Reading a nanobody interface on a nucleotidyl transferase domain, one mutant at a time

The target is a nucleotidyl transferase domain-containing protein from unclassified Candidatus Omnitrophota, and the sequence shown may be one domain of it: MKAAILCTDYGGRTLSLTANKPKALLPVRGRPIIEFIVRKVQLLEEVDKIFIVTNHRFYSEFKKWQENFFSKKPIDLIDSNTDGLGNNSGVIKWLVFLIEKGKIDDDLIVIDGNNLFDFDLSAFIKFAKGEYSKNVVGVYNLNGKFKSNRFDIVKLDDKKRIVDFLKNSPRGNSLKFVSTCICFFPKEKLFLFKEYINKRGEAEKIDSYLEWLIKKDEVFGFEFHGNWINVRDLDSYTEAIFIF
The binder is a nanobody, numbered sequentially along the chain rather than by an antibody scheme, and it starts as: QVQLVESGGGSVQAGGSLRLSCAASGQTSSIFSIGWFRQAPGKEREGVAALIIKSGRTYYADSVKGRFTVSLDNAKNTVYLQMNSLKPEDTALYYCAAMVVDDDDGYVSVVYSYWGQGTQVTVSA

Predicted starting complex, target first:
């Protein structure tokens, strides 16, 4: 199994915590956010390689981090501009590029590089590879703590299949699952990334692919319990410092 | 540019209460958030609670949630940490710190860069 950690955001004016540092390298308790993700992923016996996908602007910063970080699993740092894909290439184009170059010929776990979490991934992988390998997205119950953040709500059926993404849901819904952007895709289903690009073009977020994918194939939700923060702004970064 | 002074530390028996104060001076309009941190002997410094100045939003470490409350007095440029139901494991040197907007490039410093000297809290069994 391969893992891909997506660190392709540019430091922009609209959501940047800093113009000169990627969000995944921001310190939490003296350690970069990416380090928390890698430590969770490297505990998975089935993962034999980790890809960290970054843009050209921040490649040297990730390289510097990699040189000073001991990992039990091989890490390949991928620069988004190495094959002329341009600065605004969507995350799905990057995954297609890695798959087509023969770098990913296995089951794939995909994780947004701005995620902090304290839960284990072993149960998630066990669920995803049960009787048959299936598309799985980690989901998280916000428990009505839906104050200022704008998340798309994931609707599950009684068999834990994702049946809809609800845009801009009203406050006060009792059960609110959101996508954590922790995803598992079977080897046999990776061709669907290329199909998505051919029909829809590009997307900034894996959630846009998932929204299309539920119309083409089954996608299951696996509920994570514990703490989860997607670091988007100064508020969520401040929360991360005090929760983790 | 920003100066922080803690006060209100002391000794208390388990189950007791203390209120810490963090008085801010200097360029206080640049402060995005005030955080409370603590360090026990032989342990790493840890975050306790934070307040976002503009929104009033607060965050708490799991170990203190429900027992500690952070609040702001804008008139005095002072952030308080109310500590209730204190336990021996709350014994530490408590610091307040500020995260500020960097005026040079218009971005916020993503670290707590201004620190007080600390105030000791001791909780006896």
């Amino acid at each position: 199994m391969k893992a891909a950690i997506l660190c392709t955001d540019y430091g922009g004016r609209t959501l940047s915590l800093t113009a000169n540092k990627p969000k995944a390298l921001l310190p939490v308790r003296g350690r970069p956010i990416i380090e928390f993700i890698v430590r969770k992923v490297q505990l998975l016996e089935e993962v034999d390689k980790i890809f960290i996908v970054t843009n050209h602007r921040f490649y040297s910063e990730f390289k510097k981090w990699q040189e000073n970080f001991f990992s039990k699993k091989p890490i390949d740092l991928i620069d988004s501009n190495t094959d002329g894909l341009g600065n605004n290439s969507g995350v799905i184009k990057w995954l297609v590029f890695l798959i087509e170059k023969g770098k990913i010929d296995d089951d794939l776990i995909v994780i947004d590089g701005n995620n902090l979490f304290d839960f284990d991934l072993s149960a998630f992988i066990k669920f995803a590879k049960g009787e048959y390998s299936k598309n799985v997205v980690g989901v998280y119950n916000l428990n009505g703590k839906f104050k200022s953040n704008r998340f798309d709500i994931v609707k599950l059926d009684d068999k834990k299949r994702i049946v809809d993404f609800l845009k801009n849901s009203p406050r006060g819904n009792s059960l609110k699952f959101v996508s954590t952007c922790i995803c598992f895709f079977p080897k046999e289903k990776l061709f669907l990334f290329k199909e998505y690009i051919n029909k829809r073009g590009e997307a900034e977020k894996i959630d846009s692919y998932l929204e299309w994918l539920i119309k083409k194939d089954e996608v299951f939700g696996f509920e994570f319990h514990g703490n989860w923060i997607n670091v988007r702004d100064l508020d969520s970064y401040t929360e991360a410092i005090f929760i983790f | 540019q920003v100066q922080l002074v803690e006060s209100g530390g002391g000794s208390v028996q388990a189950g007791g209460s203390l209120r810490l104060s963090c008085a801010a001076s200097g360029q206080t309009s640049s402060i995005f958030s005030i955080g409370w941190f603590r360090q026990a002997p032989g342990k790493e410094r840890e975050g306790v609670a934070a307040l976002i100045i503009k929104s009033g939003r607060t965050y708490y470490a799991d170990s203190v949630k429900g027992r500690f409350t952070v609040s702001l007095d804008n008139a005095k440029n002072t952030v308080y940490l109310q500590m209730n139901s204190l336990k021996p494991e709350d014994t530490a040197l408590y610091y307040c710190a500020a995260m500020v907007v960097d005026d040079d490039d218009g971005y916020v410093s993503v670290v707590y860069s201004y620190w007080g000297q600390g105030t000791q809290v001791t909780v006896s069994a």

The structures here are modelled and every effect on binding is computed from them, so read each one as a prediction, not a measurement.

The site combines a helical stretch of the target, L234 to I243, with nearby loops that contribute S16 to K21, L26, P27 and S148. It is largely greasy (L17, L26, L234, I241, F242), with a few charges: K21 on a loop, D235 and E239 on the helices. In the starting model, the binder's F32 sits on L234, while F37 and Y112 cover I241 and F242. R57 pairs with D235, and the third CDR loop reaches toward L17, A19 and Y237. Each mutant below is compared with the best design so far, which we call the baseline.

The first mutant is I52K/R57G/Y59R, all in or beside CDR2. In the baseline, I52 rests on the target's T238. R57 hydrogen-bonds to S148 and forms a salt bridge with D235, and Y59 bonds to the backbone of D235 while packing against T238 and E239. Our model suggests that I52K/R57G/Y59R strongly hinders recognition of the target, so the baseline stays. The modelled pose is too uncertain to read new contacts. Losing R57's positive charge opposite D235 may contribute, though three mutations share the result.

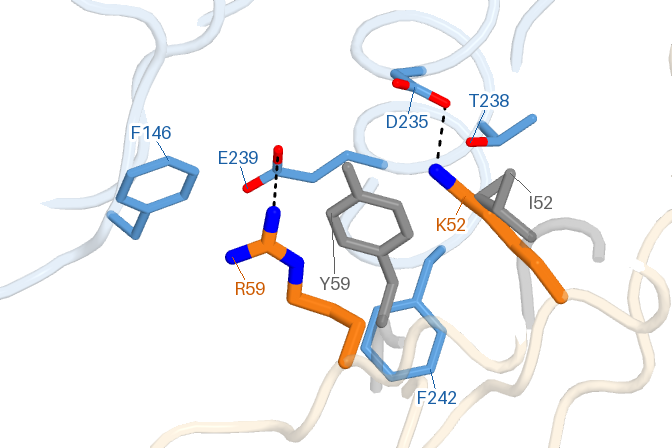
Close-up of I52K and Y59R, with the old side chains gray, the new ones orange and target residues including D235, T238, E239 and F242 blue. In every panel, a dashed line is a polar contact in that particular model; the description keeps to bonds found in a majority of the models.

Next comes F32Y/Y59K/Y112W, which touches three aromatic positions. F32 packs against L234, Y59 makes the D235, T238 and E239 contacts just described, and Y112 lies on I241 and F242. With the starting design still the baseline, F32Y/Y59K/Y112W is predicted to lower affinity for the target by a wide margin, and it is not carried forward. Again the model settles on no dependable arrangement. Y59K trades an aromatic ring for a charged chain, a plausible cost, but its share can't be separated from the others.

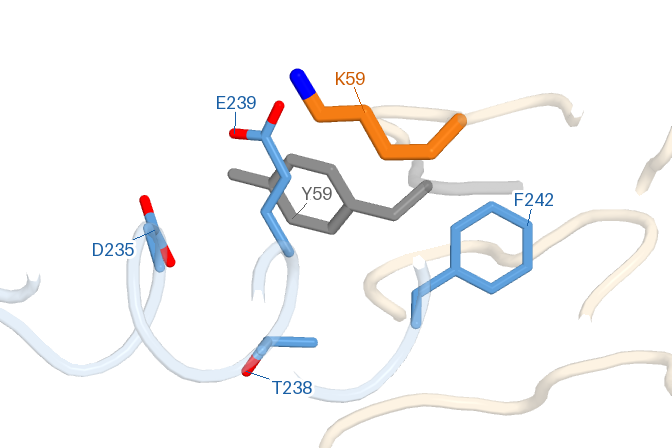
Close-up of Y59K beside the target's D235, T238, E239 and F242.

V110D/V111G moves to CDR3. V110 packs on L17, L26 and Y237, and its backbone hydrogen-bonds to Y237; V111 only grazes P27. Carrying V110D/V111G, the complex with the target is predicted to be more stable than the baseline, and this mutant becomes the new baseline. D110 now forms a salt bridge with the target's K21, G111 sits lightly near Y237, and the backbone of V108 gains a hydrogen bond to T18. The likely reason is charge: an acid placed near a lysine may repay the greasy contact that V110 gave up.

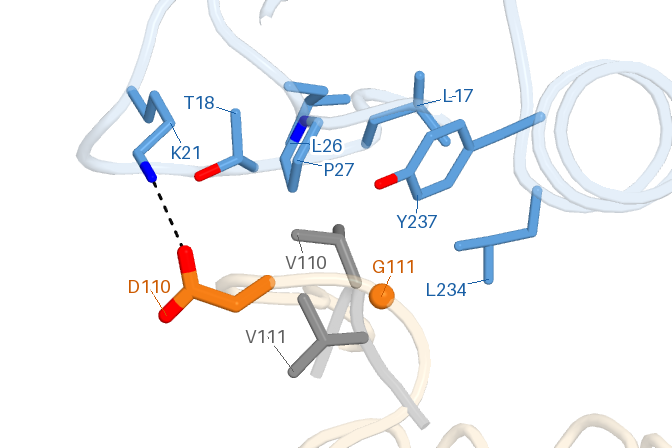
Close-up of V110D and V111G near the target's L17, K21, L26, P27 and Y237.

G106D/Y107L/D110Y reworks the same loop. G106 makes slight contact with L234, Y107 packs on S16, T18 and A19, and D110 holds the salt bridge to K21. G106D/Y107L/D110Y may render the binder more potent at binding the target than the baseline, by the model's estimate, and it becomes the new baseline. D106 packs on A19, L107 turns to L234 and Y237, and Y110 spreads over K21, L26 and P27. Y59 now bonds to D235 itself rather than its backbone, while V108 loses its backbone bonds to L17 and T18. The added nonpolar and aromatic contact may outweigh the lost salt bridge.

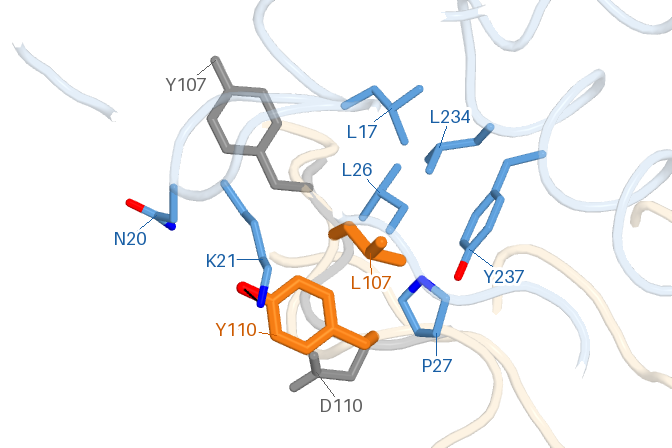
Close-up of Y107L and D110Y against the target's K21, L26, P27, L234 and Y237.

D105E/Y112D pairs a small change with a drastic one. D105 merely skims S16 and L234, whereas Y112 packs on I241 and F242. Flag on D105E/Y112D: possible affinity loss, as the model sees it, so the baseline holds. The pose shifts. E105 makes only passing contact with L17 and A19, and D112 has no steady partner. Y110 leaves K21, L26 and P27 to cover I241 and F242 instead. A charged aspartate is poorly suited to that greasy patch, which probably explains part of the loss.

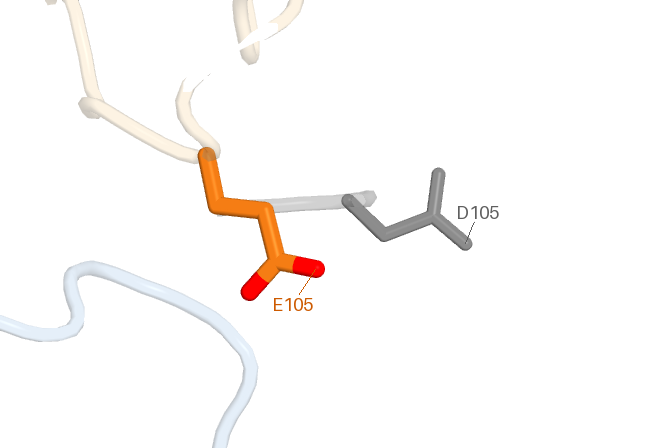
Close-up of D105E, with the old binder laid onto the new pose and no target residue close enough to be drawn.

F32Y/S33Q works in CDR1. F32 packs on L234 and D235, and S33 has only slight contact with T238. With F32Y/S33Q, this binder is predicted to grip the target much worse, and the baseline is unchanged. Yet Y32 still packs on L234 and adds a hydrogen bond to D235, Q33 bonds to T238, and Y110 picks up L25. On the debit side, Y59 loses its bond to D235 and Y112 loses F242. These contacts don't clearly account for so large a drop.

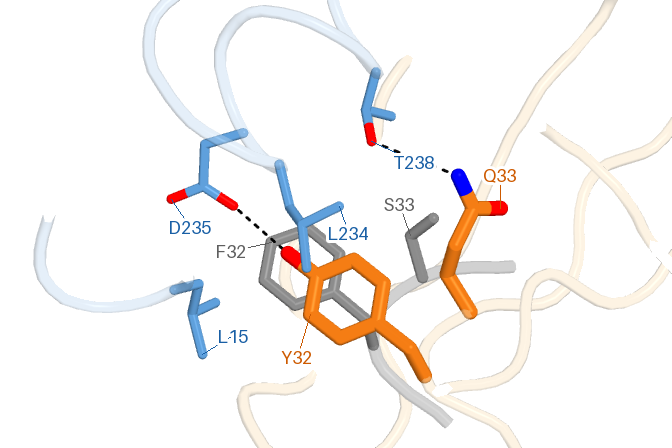
Close-up of F32Y and S33Q near the target's L15, L234, D235 and T238.

L107D/Y112S changes two residues on greasy ground: L107 packs on L234 and Y237, Y112 on I241 and F242. Our model suggests that L107D/Y112S strongly hinders recognition of the target, and the baseline remains. No reliable set of contacts emerges for the mutant. Both mutations put a polar side chain where a nonpolar or aromatic one had been, which fits the predicted loss without dividing the blame.

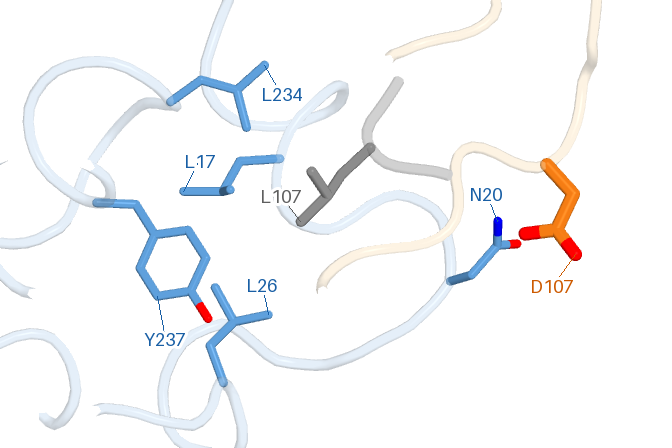
Close-up of L107D, with the mutant laid onto the earlier design's pose near the target's L17, L26, L234 and Y237.

F32L/L107K returns to two of these positions, F32 on L234 and D235, and L107 on L234 and Y237. Against the baseline, F32L/L107K is predicted to lower affinity for the target sharply, so it is set aside. The binder shifts. L32 makes only light contact with L17 and L234, and K107 finds no steady partner. Compensation comes from I52 on L234, Y59 bonding to the backbone of D235, and G111's backbone bonding to Y237. A charged lysine is probably a poor replacement for leucine beside L234.

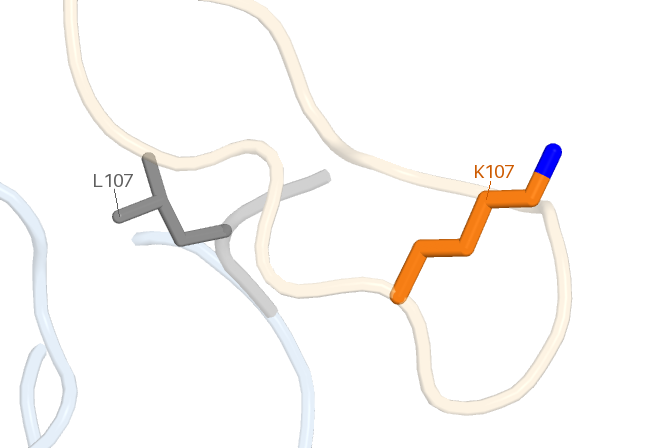
Close-up of L107K, with the old binder laid onto the new pose and no target residue close enough to be drawn.

F32V/S55N/Y110Q spans all three loops. F32 packs on L234 and D235, S55 only skirts D235, and Y110 covers K21, L26 and P27. Carrying F32V/S55N/Y110Q, the complex with the target is predicted to be less stable than the baseline, which stays in place. V32 keeps L234 but not D235, and Q110 has only weak contact with K21, L26, P27 and Y237. N55 gains a hydrogen bond to D235, I52 reaches L234 and D235, and Y59 bonds to D235's backbone, but L107 loses L234. The two lost aromatic rings may cost more than the new polar contacts return.

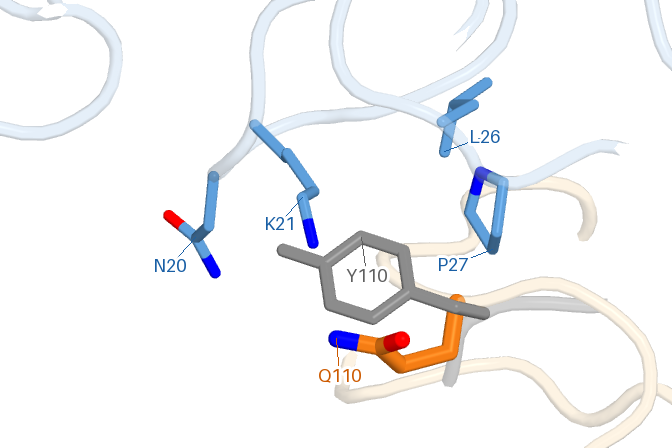
Close-up of Y110Q near the target's N20, K21, L26 and P27.

D106E/G111V looks mild on paper. D106 packs on A19, and G111 sits lightly by Y237. D106E/G111V may render the binder far less potent at binding the target than the baseline, according to the model, and is not kept. The predicted placement is too unsettled to show what replaces the old contacts. Nothing visible explains the size of the drop, though extra bulk at both positions could be hard to fit.

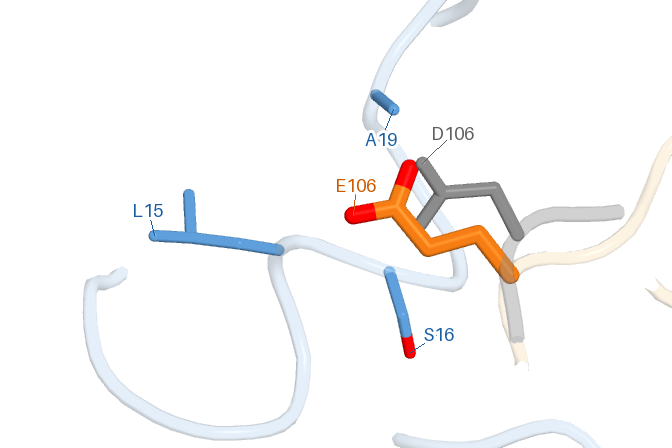
Close-up of D106E, with the mutant laid onto the earlier design's pose near the target's L15, S16 and A19.

I52K/M99V/L107F alters three nonpolar residues: I52 on T238, M99 on Y237, and L107 on L234 and Y237. Flag on I52K/M99V/L107F: possible affinity loss, and a large one in the model, so the baseline stands. K52 forms a salt bridge with D235, bonds to its backbone and packs on T238. F107 covers L17, L234 and Y237, F32 adds T238, and Y59 adds F242. However, V99 has only faint contact with T238 and I241, F37 loses I241, and Y59 loses its bond to and packing on D235. The shorter V99 may contribute, but the contacts leave the size of the loss unexplained.

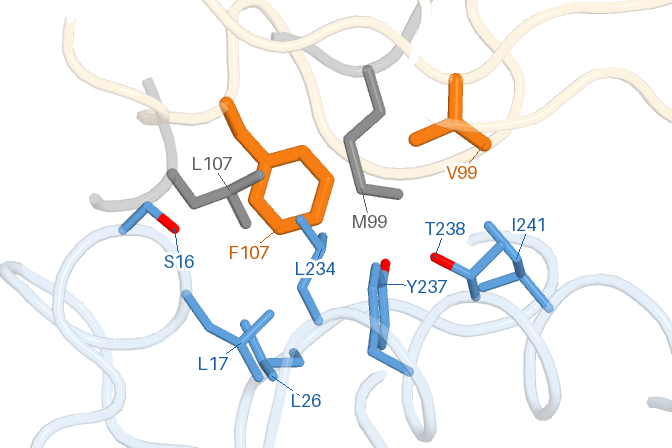
Close-up of M99V and L107F near the target's L17, L234, Y237, T238 and I241.

D105G/D106L/Y110D goes back to the CDR3 tip. D105 lightly touches S16 and L234, D106 packs on A19, and Y110 lies over K21, L26 and P27. With D105G/D106L/Y110D, this binder is predicted to grip the target better, and it becomes the new baseline. L106 packs on L17, T18 and A19. D110 restores the salt bridge to K21 and also packs on K21 and P27. L107 adds T18 and a backbone-to-backbone hydrogen bond with L17, while G105 stays near L234. A nonpolar leucine probably suits L17 and A19 better than an acid does, and D110 again offers K21 an opposite charge.

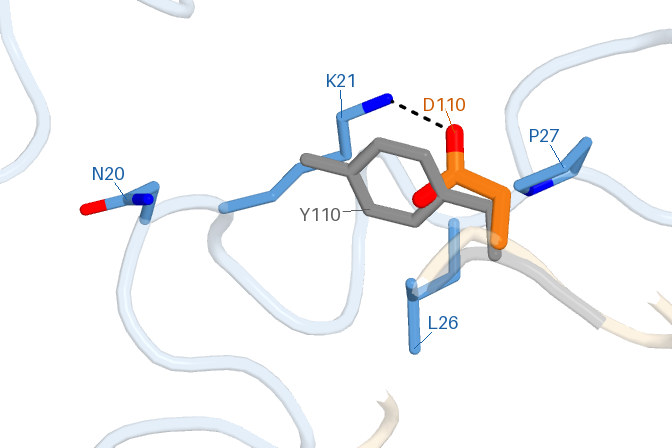
Close-up of Y110D beside the target's N20, K21, L26 and P27.

F32I/A50M/R57K has three conservative-looking mutations. F32 packs on L234 and D235, A50 on F242, and R57 packs on D235 and holds a salt bridge with it. Our model suggests that F32I/A50M/R57K strongly hinders recognition of the target, leaving the baseline as it was. K57 keeps the salt bridge but not the packing, and I32 keeps only L234. M50 covers T238 and F242, and M99 gains T238 and I241. F37 loses I241, and Y59 loses its bond to and packing on D235. The larger M50 may disturb its neighbors, but that is only one possibility.

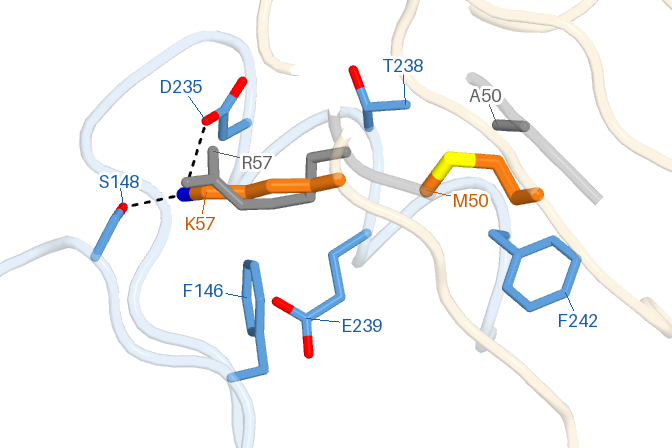
Close-up of A50M and R57K near the target's S148, D235, T238, E239 and F242.

F32L/V101I/Y112F is gentler still in its chemistry. F32 packs on L234 and D235, V101 only brushes L234, and Y112 packs on I241 and F242. Relative to the baseline, F32L/V101I/Y112F is predicted to lower affinity for the target substantially, and it goes no further. F112 keeps both of Y112's partners, I101 still has only slight contact with L234, and L107 gains L17. L32 retains L234 but loses D235, and Y59 also lets go of D235. Leucine's lack of an aromatic ring may matter at position 32, though the contacts don't fully explain the result.

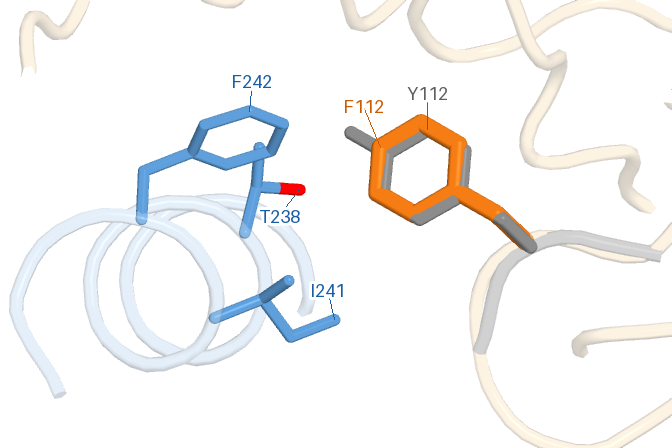
Close-up of Y112F beside the target's T238, I241 and F242.

R57K/L106P joins a change of one basic residue for another to a change in the CDR3 loop. R57 packs on and pairs with D235, and L106 packs on L17, T18 and A19. Carrying R57K/L106P, the complex with the target is predicted to be far less stable than the baseline, which is retained. The model gives no trustworthy view of the new contacts. Proline has less nonpolar surface than leucine to offer L17 and A19, a possible factor, but R57K is present too.

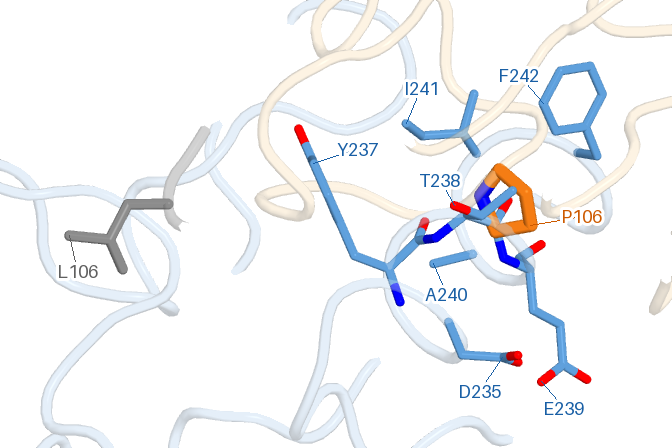
Close-up of L106P, with the mutant laid onto the earlier design's pose near target residues including D235, Y237, T238, I241 and F242.

R57S/M99F/D110Y changes both charged partners at once. R57 pairs with D235, D110 pairs with K21 and packs on P27, and M99 packs on Y237. R57S/M99F/D110Y may render the binder less potent at binding the target than the baseline, in the model's view, so the baseline is kept. S57 has only slight contact with D235. F99 still covers Y237, and Y110 packs on K21, L26 and P27. Y59 falls back to D235's backbone and L106 loses T18, while D62 bonds to N227 and L107 gains L17. Giving up two salt bridges is the likeliest cost.

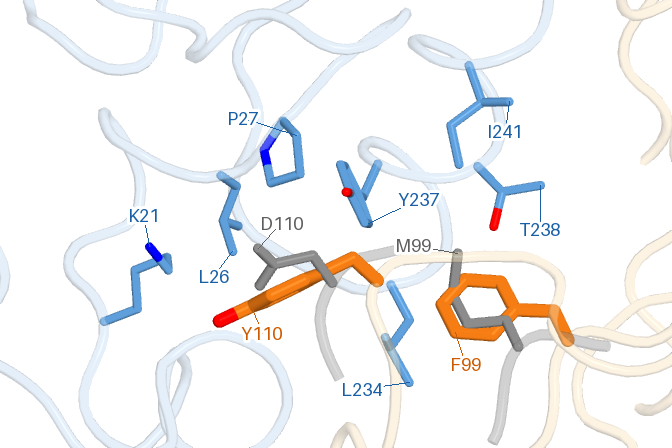
Close-up of M99F and D110Y near the target's K21, L26, P27, Y237 and I241.

The overall best is therefore the D105G/D106L/Y110D mutant, which also carries V111G and Y107L from earlier rounds. It is predicted to bind far better than the starting design, and its modelled interface is confident. Its sequence is: QVQLVESGGGSVQAGGSLRLSCAASGQTSSIFSIGWFRQAPGKEREGVAALIIKSGRTYYADSVKGRFTVSLDNAKNTVYLQMNSLKPEDTALYYCAAMVVDDDGLLVSDGYSYWGQGTQVTVSA

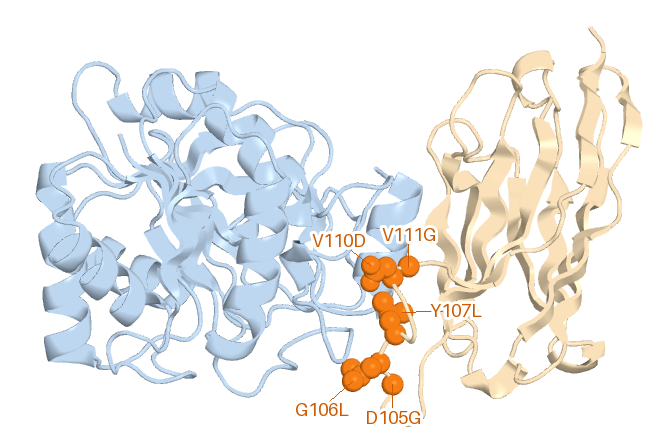
The whole final complex, with the target pale blue, the binder pale orange and the side chains that differ from the start shown as orange spheres.

What does this target want from a binder? Every mutant combined mutations, so these are leanings, not isolated effects. The predictions favor aromatic residues at 32 and 112, facing L234 and the I241/F242 patch. F32 lost out to Y, L, V and I, and Y112 to W, D, S and F, so an aromatic ring alone may not be enough. They also favor keeping Y59 by D235, T238 and E239, and R57 opposite D235. Even R57K appeared only in mutants predicted to be much weaker, though always with other changes.

In CDR3, they favor nonpolar leucines at 106 and 107, against L17, A19, L234 and Y237. Acid or lysine at 107 looks best avoided, and so does proline at 106. Position 110 depends on context: aspartate pairs with K21 in the best design, yet tyrosine served well with a different loop around it. G111 is worth keeping, as are small A50 and nonpolar I52 and M99, although the evidence for each is entangled with other mutations. Above all, the predictions favor greasy side chains on the greasy patches, with charge saved for K21 and D235.